Side-chain swaps in a minibinder against a DUF4442 domain-containing protein

The target is a DUF4442 domain-containing protein from Burkholderiales.

Target sequence: MIYEQIKKQAIETVPFAKFTGVVATEAGRGTGQARLAQRTEVSNHVGTVHAAALFALGEAASGIAMAGALAPMILAVRPVAADGRIQYLKPAKGTITASAQVKGEPDALVDELKQQGKTRFDVQVQLVDESKVVVAEMTVEWHARLKS

Starting minibinder: GVSIASLFLIPHRDDLYVWIFLEDGSAVKAIADSNGDIESLIPLSDNVRATPEQRREVRRIVRRARAIARAGSAPGVTVEREDNVVELTGLTVD

Here is the predicted structure of the unmutated complex.
């Protein structure tokens, strides 16, 4: 369905997502979920998931949520992550799941994008381990602009 | 012509956004008004440019897709719905 296509576009067309090993798992209207299995290449020196890999995972999930919120117009949009803030709360081991939700009403964001040619909004992200412990929290500010 | 892998009808307010994914991996988008007239047609890939003939063909495809969506079915076409979005697969160009 449309959210399956959004998952494809958000990950399969982004070379960095392939490089990190981040996988899109769910997409909806203003929601997104991605997963990163721990492996040597994404681990730090103490055997937990590297902070930069957690950021990459959370940012990817936020992109899925952003695309879902803007679904009617997303193919005509030039999106950029303008700001990202992460708080590392606990050591991250094993497979980490990031769940993202757009702040704001998706229909209103699409209206603004159509009327003004641009819109901006925050996406909230929680990163949890296999035991559902929150290991990090993240906010990404997305700017979306219509293509010329 | 070009074979259609899938087509999405995505309503928003009085507009209808249309995503067309082709079998060659390229995509086309269109915006239609409430009467089904095409307001714009934007290729998604630098490798695919819409000719005047392709634009006329896309217009016919969109109108056919809307008719199928209103009817709820058509021979050889799979119609799926989620929320207000309609996905058509199996739509043939001819």
């Amino acid at each position: 369905m449309i959210y399956e296509q959004i998952k494809k576009q958000a990950i399969e067309t982004v070379p960095f997502a392939k490089f990190t090993g981040v996988v899109a798992t769910e997409a909806g209207r203003g929601t997104g979920q991605a997963r990163l299995a721990q492996r040597t290449e994404v681990s730090n020196h103490v055997g937990t998931v590297h902070a930069a890999a957690l950021f990459a995972l959370g940012e990817a999930a936020s992109g899925i949520a952003m695309a879902g919120a803007l679904a009617p117009m997303i193919l005509a949009v030039r999106p950029v992550a303008a700001d990202g803030r992460i708080q590392y709360l606990k050591p991250a081991k094993g497979t980490i799941t990031a769940s993202a939700q757009v702040k704001g009403e998706p229909d209103a964001l699409v209206d603004e994008l159509k009327q003004q040619g641009k819109t901006r909004f925050d996406v909230q992200v929680q990163l949890v381990d296999e035991s559902k412990v929150v290991v990090a929290e993240m906010t990404v500010e997305w700017h979306a602009r219509l293509k010329s | 012509g070009v074979s259609i892998a899938s087509l999405f009808l995505i309503p928003h307010r009085d507009d209808l956004y249309v995503w067309i994914f082709l079998e060659d991996g390229s995509a086309v988008k269109a915006i239609a008004d409430s009467n089904g007239d095409i307001e714009s047609l934007i290729p998604l890939s630098d490798n695919v440019r819409a000719t005047p003939e392709q634009r006329r063909e896309v217009r016919r495809i969109v109108r056919r897709a809307r008719a199928i969506a209103r009817a709820g079915s058509a021979p050889g076409v799979t119609v799926e719905r989620e929320d207000n979005v309609v996905e058509l697969t199996g739509l043939t160009v001819d």

Every structure and binding effect described here was computed, and none was measured.

The first mutant was R13K, in a binder loop where Arg13 formed a salt bridge with the target's Asp111. Predicted affinity fell, and the mutant could not be placed reliably on the target. Lysine keeps the positive charge, so charge alone was probably not enough. Arginine's longer reach and flat guanidinium group may suit this carboxylate better.

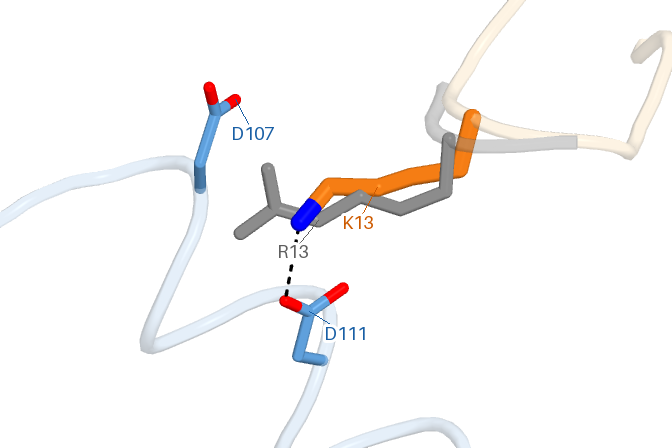
R13K near the target's Asp107 and Asp111, with the old side chain gray, the new one orange and target residues blue. These views use one predicted model apiece and draw its polar contacts as dashes; some don't hold up in repeat predictions, and the text doesn't count them.

Again from the starting design, W19Y changed a tryptophan on the binder's second strand that lay against the target's Ile2, Gln5, Ile74 and Leu75. This mutant was predicted to bind far worse, and its position on the target became uncertain. With the rest of the binder as it then stood, the smaller ring may have been unable to make up for the indole's broad contact.

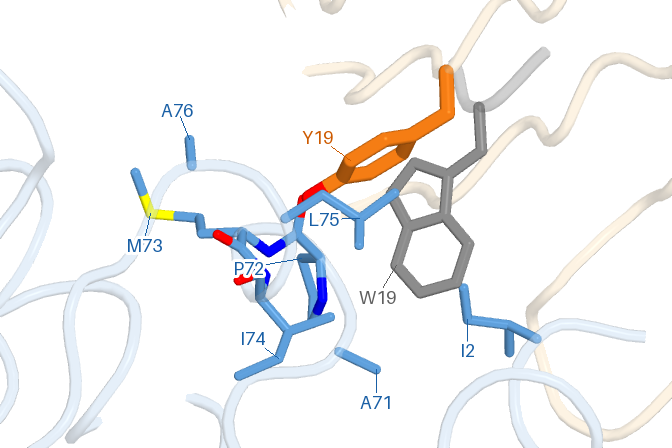
W19Y with the target's Ile2 and the loop from Ala71 to Ala76.

On the same strand, D15Y replaced an aspartate that paired with the target's Lys114. Predicted affinity dropped, and no dependable binding arrangement emerged. A bulky, neutral tyrosine cannot form a salt bridge, so the likely cost was the loss of a negative partner for that lysine.

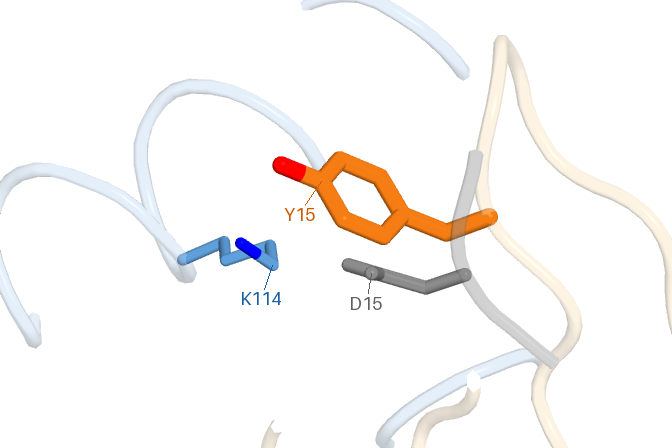
D15Y beside the target's Lys114.

Y17F removed the hydroxyl from a second-strand tyrosine that rested on the target's Pro72 and Met73. Predicted binding stayed about the same, and the swap was not kept. Phe17 touched the same residues, which suggests that the ring did the work against these nonpolar side chains.

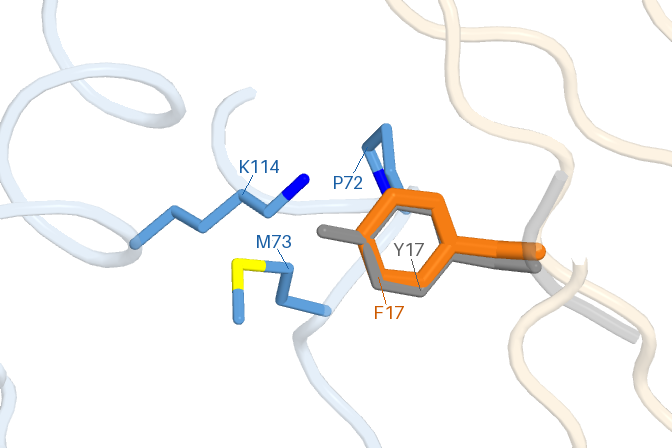
Y17F with the target's Pro72, Met73 and Lys114.

F21Y added a hydroxyl farther along that strand, where the binder's Phe21 contacted the target's Gln5. The mutant was predicted to bind worse, leaving the starting sequence as the best design so far. The modelled complex was too uncertain to show why, though the hydroxyl may have lacked room or a hydrogen-bonding partner.

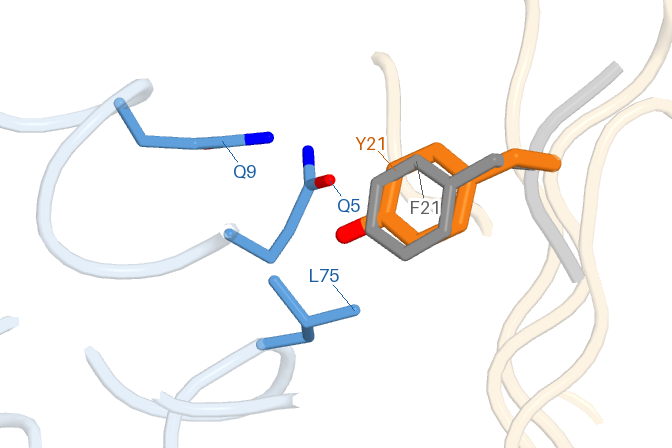
F21Y with the target's Gln5, Gln9 and Leu75.

On the binder's third strand, K29F replaced a lysine that lay against the target's Leu75 and Ala76. Predicted affinity rose sharply, and this mutant became the best design so far. Phe29 sat on the target's Met73 and Ala76, and a nonpolar ring plausibly suits that greasy loop better than a flexible, charged chain. Contacts also appeared elsewhere. The binder's Trp19 hydrogen-bonded to the backbone of the target's Pro72, its Glu39 formed a salt bridge with Lys114, and its Glu82 hydrogen-bonded to the backbone of Met1. The swap may therefore have changed how the whole binder settled.

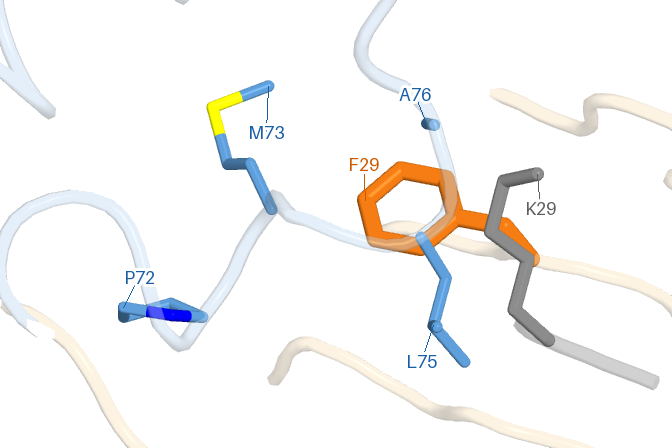
K29F with the target's Pro72, Met73, Leu75 and Ala76.

W19Y was then made with Phe29 in place. Here the binder's Trp19 touched the target's Ile2, Gln5, Ile74 and Leu75, and hydrogen-bonded to the backbone of Pro72. The mutant was predicted to bind far better and took over as the best design so far, carrying both K29F and W19Y. Tyr19 lay against the target's Pro72, Met73 and Leu75, with modelled hydrogen bonds to the loop backbone from Ala71 through Leu75. A single hydroxyl cannot make all of those at once, so it is best pictured as nestled among several possible partners. The binder's Tyr17 also reached the target's Val110, and its Ile42 and Leu44 reached Ala76, while its Ile10 lost touch with Ile2.

The same swap had lowered predicted affinity sharply when the binder still had Lys29, so its effect depended on position 29. Perhaps Phe29 seated the binder against the target loop in a way that let the tyrosine's hydroxyl reach the backbone.

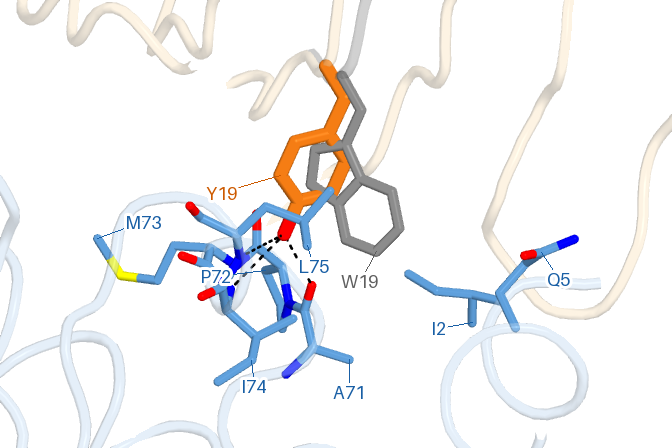
W19Y in the Phe29 design, with the target's Ile2, Gln5 and Ala71 through Leu75.

From that double mutant, F29N exchanged the binder's ring on the target's Met73 and Ala76 for a small amide. Predicted affinity fell, so Phe29 stayed. Asn29 still touched Ala76 and hydrogen-bonded to the backbone of Pro72, but it no longer contacted Met73. The binder's Phe8, Tyr19 and Val85 picked up the target's Ile2, while its Ile42 lost Lys147 and its Glu82 lost the hydrogen bond to Met1. The new polar contact apparently did not repay the loss of nonpolar cover on Met73.

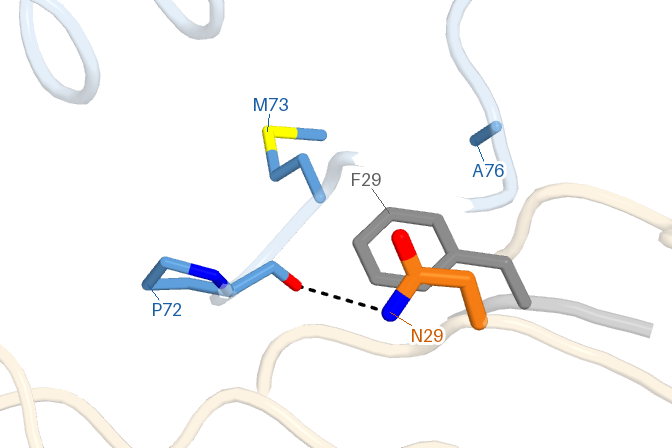
F29N with the target's Pro72, Met73 and Ala76.

R81Y changed an arginine on the binder's fifth strand that only grazed the target's Met1. Predicted affinity held level, and the swap was not carried forward. Tyr81 made equally faint contact, and although the binder's Asp83 now leaned on the target's Tyr3, that brought no evident benefit. Position 81 probably lay too near the rim to matter much.

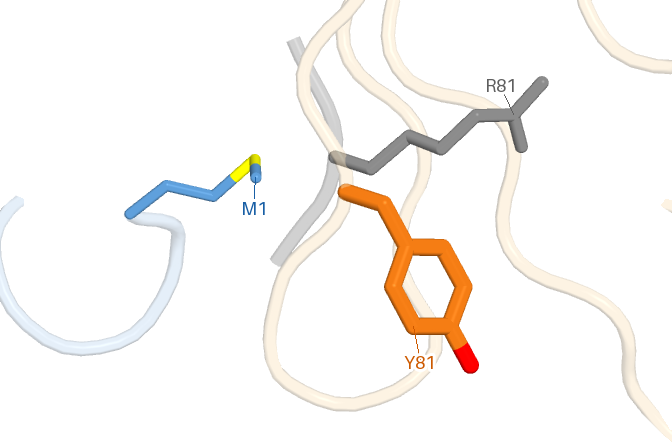
R81Y near the target's Met1.

On the sixth strand, E87Q neutralized a binder glutamate that rested against the target's Met1. The mutant was predicted to bind about as well, and Glu87 was retained. Gln87 kept the contact, as might be expected if it depended on the side chain's carbon stem more than its charge.

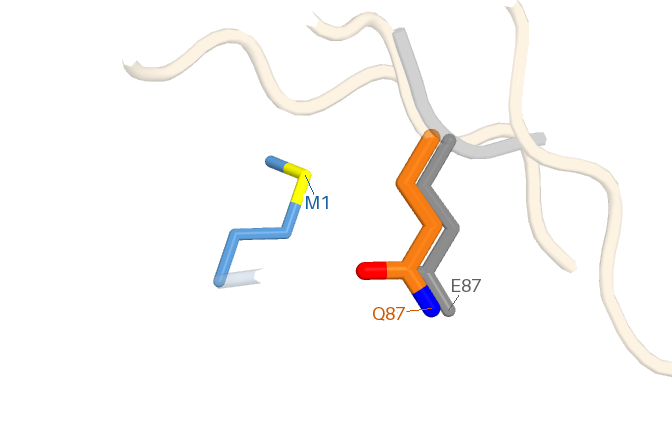
E87Q beside the target's Met1.

Y19M replaced the binder tyrosine that touched the target's Pro72, Met73 and Leu75 and hydrogen-bonded to that loop's backbone. Predicted affinity fell steeply, and Tyr19 stayed. Met19 contacted the target's Ile2 and Leu75 but made none of those hydrogen bonds. The binder's Phe8 gained Ile2, while its Leu44 lost Ala76 and its Glu82 lost the hydrogen bond to Met1. Nonpolar bulk alone seemed insufficient here. With Phe29 present, the position apparently called for a ring bearing a hydrogen-bond donor, which tyrosine supplied better than tryptophan.

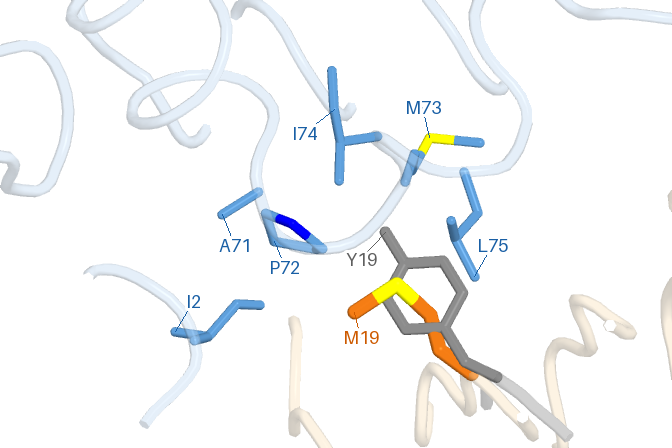
Y19M with the target's Ile2 and Ala71 through Leu75.

R13Y returned to the binder's loop arginine and its salt bridge with the target's Asp111. This mutant was predicted to bind worse and was set aside. Tyr13 still lay against Asp111 but could not pair with its charge, and the neighboring His12 of the binder lost its hydrogen bond to the same aspartate. Together with the earlier lysine swap, this suggests that both the charge and the shape of arginine counted.

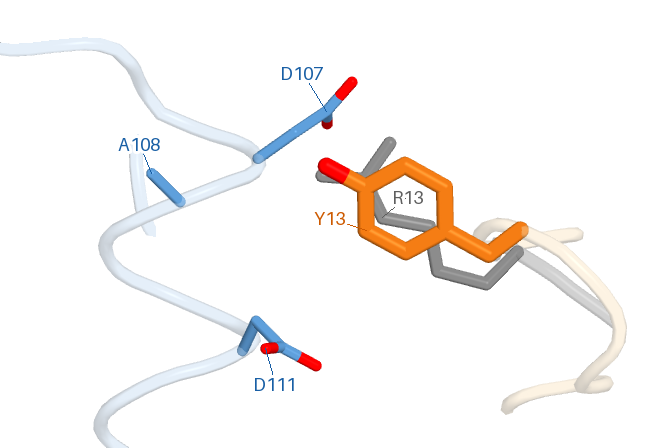
R13Y with the target's Asp107, Ala108 and Asp111.

D83E lengthened an aspartate in a binder loop that just brushed the target's Tyr3. Predicted affinity was essentially unchanged, so Asp83 remained. Glu83 came no closer to a firm contact, and the extra carbon presumably found nothing useful to reach.

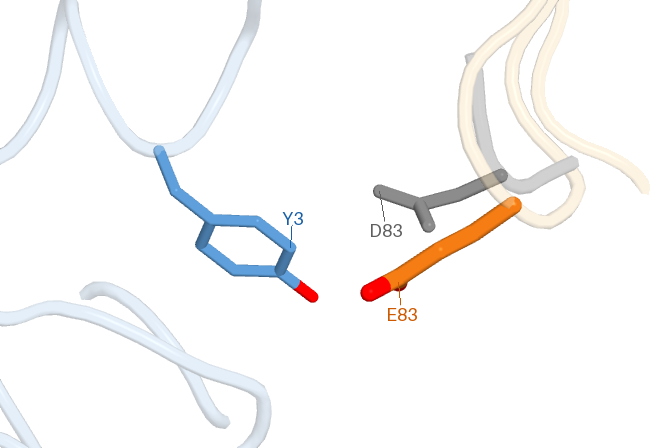
D83E near the target's Tyr3.

R81E reversed the charge of the binder arginine that skimmed the target's Met1. There was no real shift in predicted binding, and the swap was dropped. Glu81 had no lasting contact with the target. Since positive, aromatic and negative side chains all fared alike, this position likely contributed little.

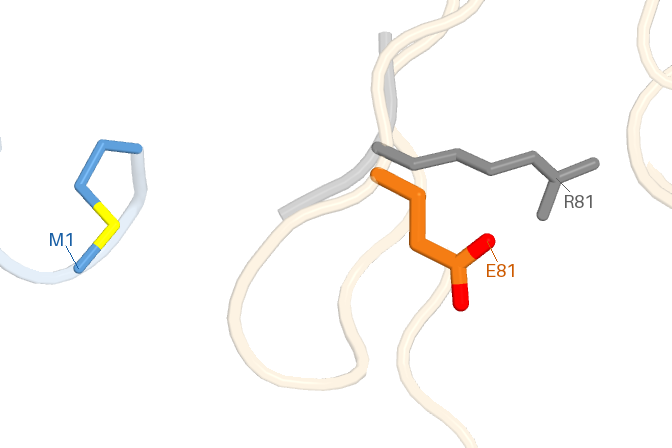
R81E near the target's Met1.

D83Q put a neutral amide in place of the binder aspartate at the fringe of the target's Tyr3. The mutant was predicted to bind about the same and was not adopted. Gln83 touched Tyr3 just as lightly, so neither added length nor loss of charge appeared to matter.

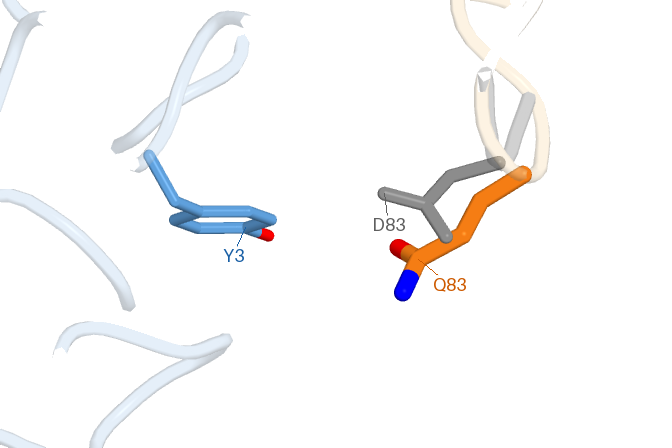
D83Q near the target's Tyr3.

E87R placed a positive charge where the binder's Glu87 lay against the target's Met1. Predicted affinity again held steady, and the best design so far was unchanged. Arg87 maintained the contact. Glutamate, glutamine and arginine all have a carbon stem that can lie along a methionine, which may explain why they were interchangeable.

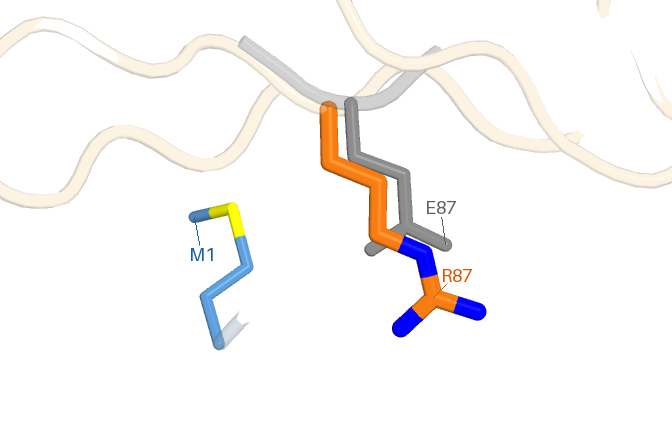
E87R beside the target's Met1.

D15E lengthened the binder aspartate that formed a salt bridge with the target's Lys114. Predicted binding was about equal, and Asp15 stayed. Glu15 preserved the bridge, probably because the flexible lysine could meet a carboxylate at either length. Set beside D15Y, this points to negative charge as the useful feature.

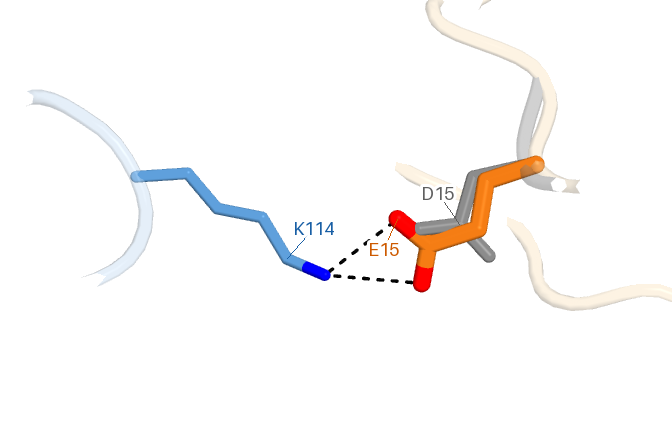
D15E beside the target's Lys114.

E80K reversed the charge of a fifth-strand binder glutamate in glancing contact with the target's Met1. Predicted affinity neither rose nor fell appreciably, and the swap was not kept. Lys80 was just as marginal, consistent with an edge position whose charge the target hardly sensed.

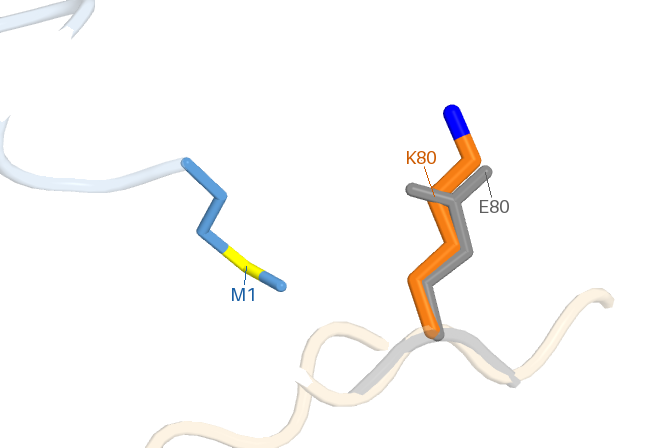
E80K near the target's Met1.

The best design overall was the starting minibinder with K29F and W19Y. It was predicted to bind far better than the start, with a confidently modelled interface.

Final minibinder: GVSIASLFLIPHRDDLYVYIFLEDGSAVFAIADSNGDIESLIPLSDNVRATPEQRREVRRIVRRARAIARAGSAPGVTVEREDNVVELTGLTVD

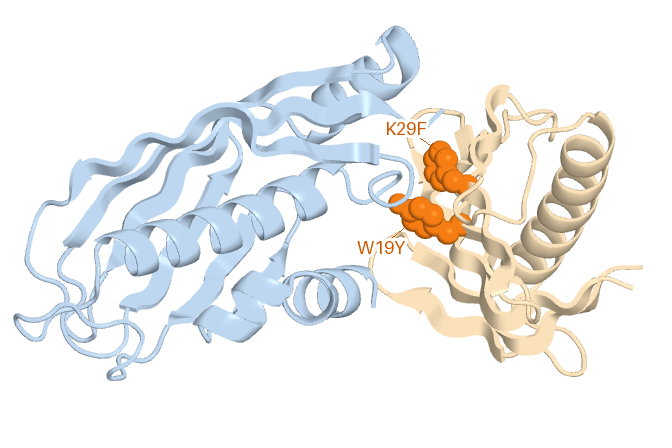
The final complex, with the target pale blue, the binder pale orange and the side chains changed from the start, Tyr19 and Phe29, as orange spheres.

Against this target, the predictions favor a binder that covers the loop from Ala71 to Ala76 with aromatic side chains. Binder positions 19 and 29 carried the gains: phenylalanine at 29 lay over the target's Met73 and Ala76, and tyrosine at 19 combined ring contact with hydrogen bonds to the loop backbone. They should be used together, since tyrosine at 19 was strongly disfavored alongside Lys29. Position 17 accepted either tyrosine or phenylalanine in the starting design, while position 21 preferred phenylalanine to tyrosine. The binder's Ile10, Ile42 and Leu44 added nonpolar contact around the same loop, but were never varied.

On the target helix bearing Asp111 and Lys114, the predictions favor complementary charges. That means arginine at binder position 13 facing Asp111, and aspartate or glutamate at 15 facing Lys114. The binder's His12 and Glu39 supported these pairings in the model, though neither was swapped.

The predictions argue against methionine at binder position 19, lysine or asparagine at 29, lysine or tyrosine at 13, and tyrosine at 15 or 21. Positions 80, 81, 83 and 87, near the target's Met1 and Tyr3, tolerated every swap tried, but none of those swaps raised predicted affinity.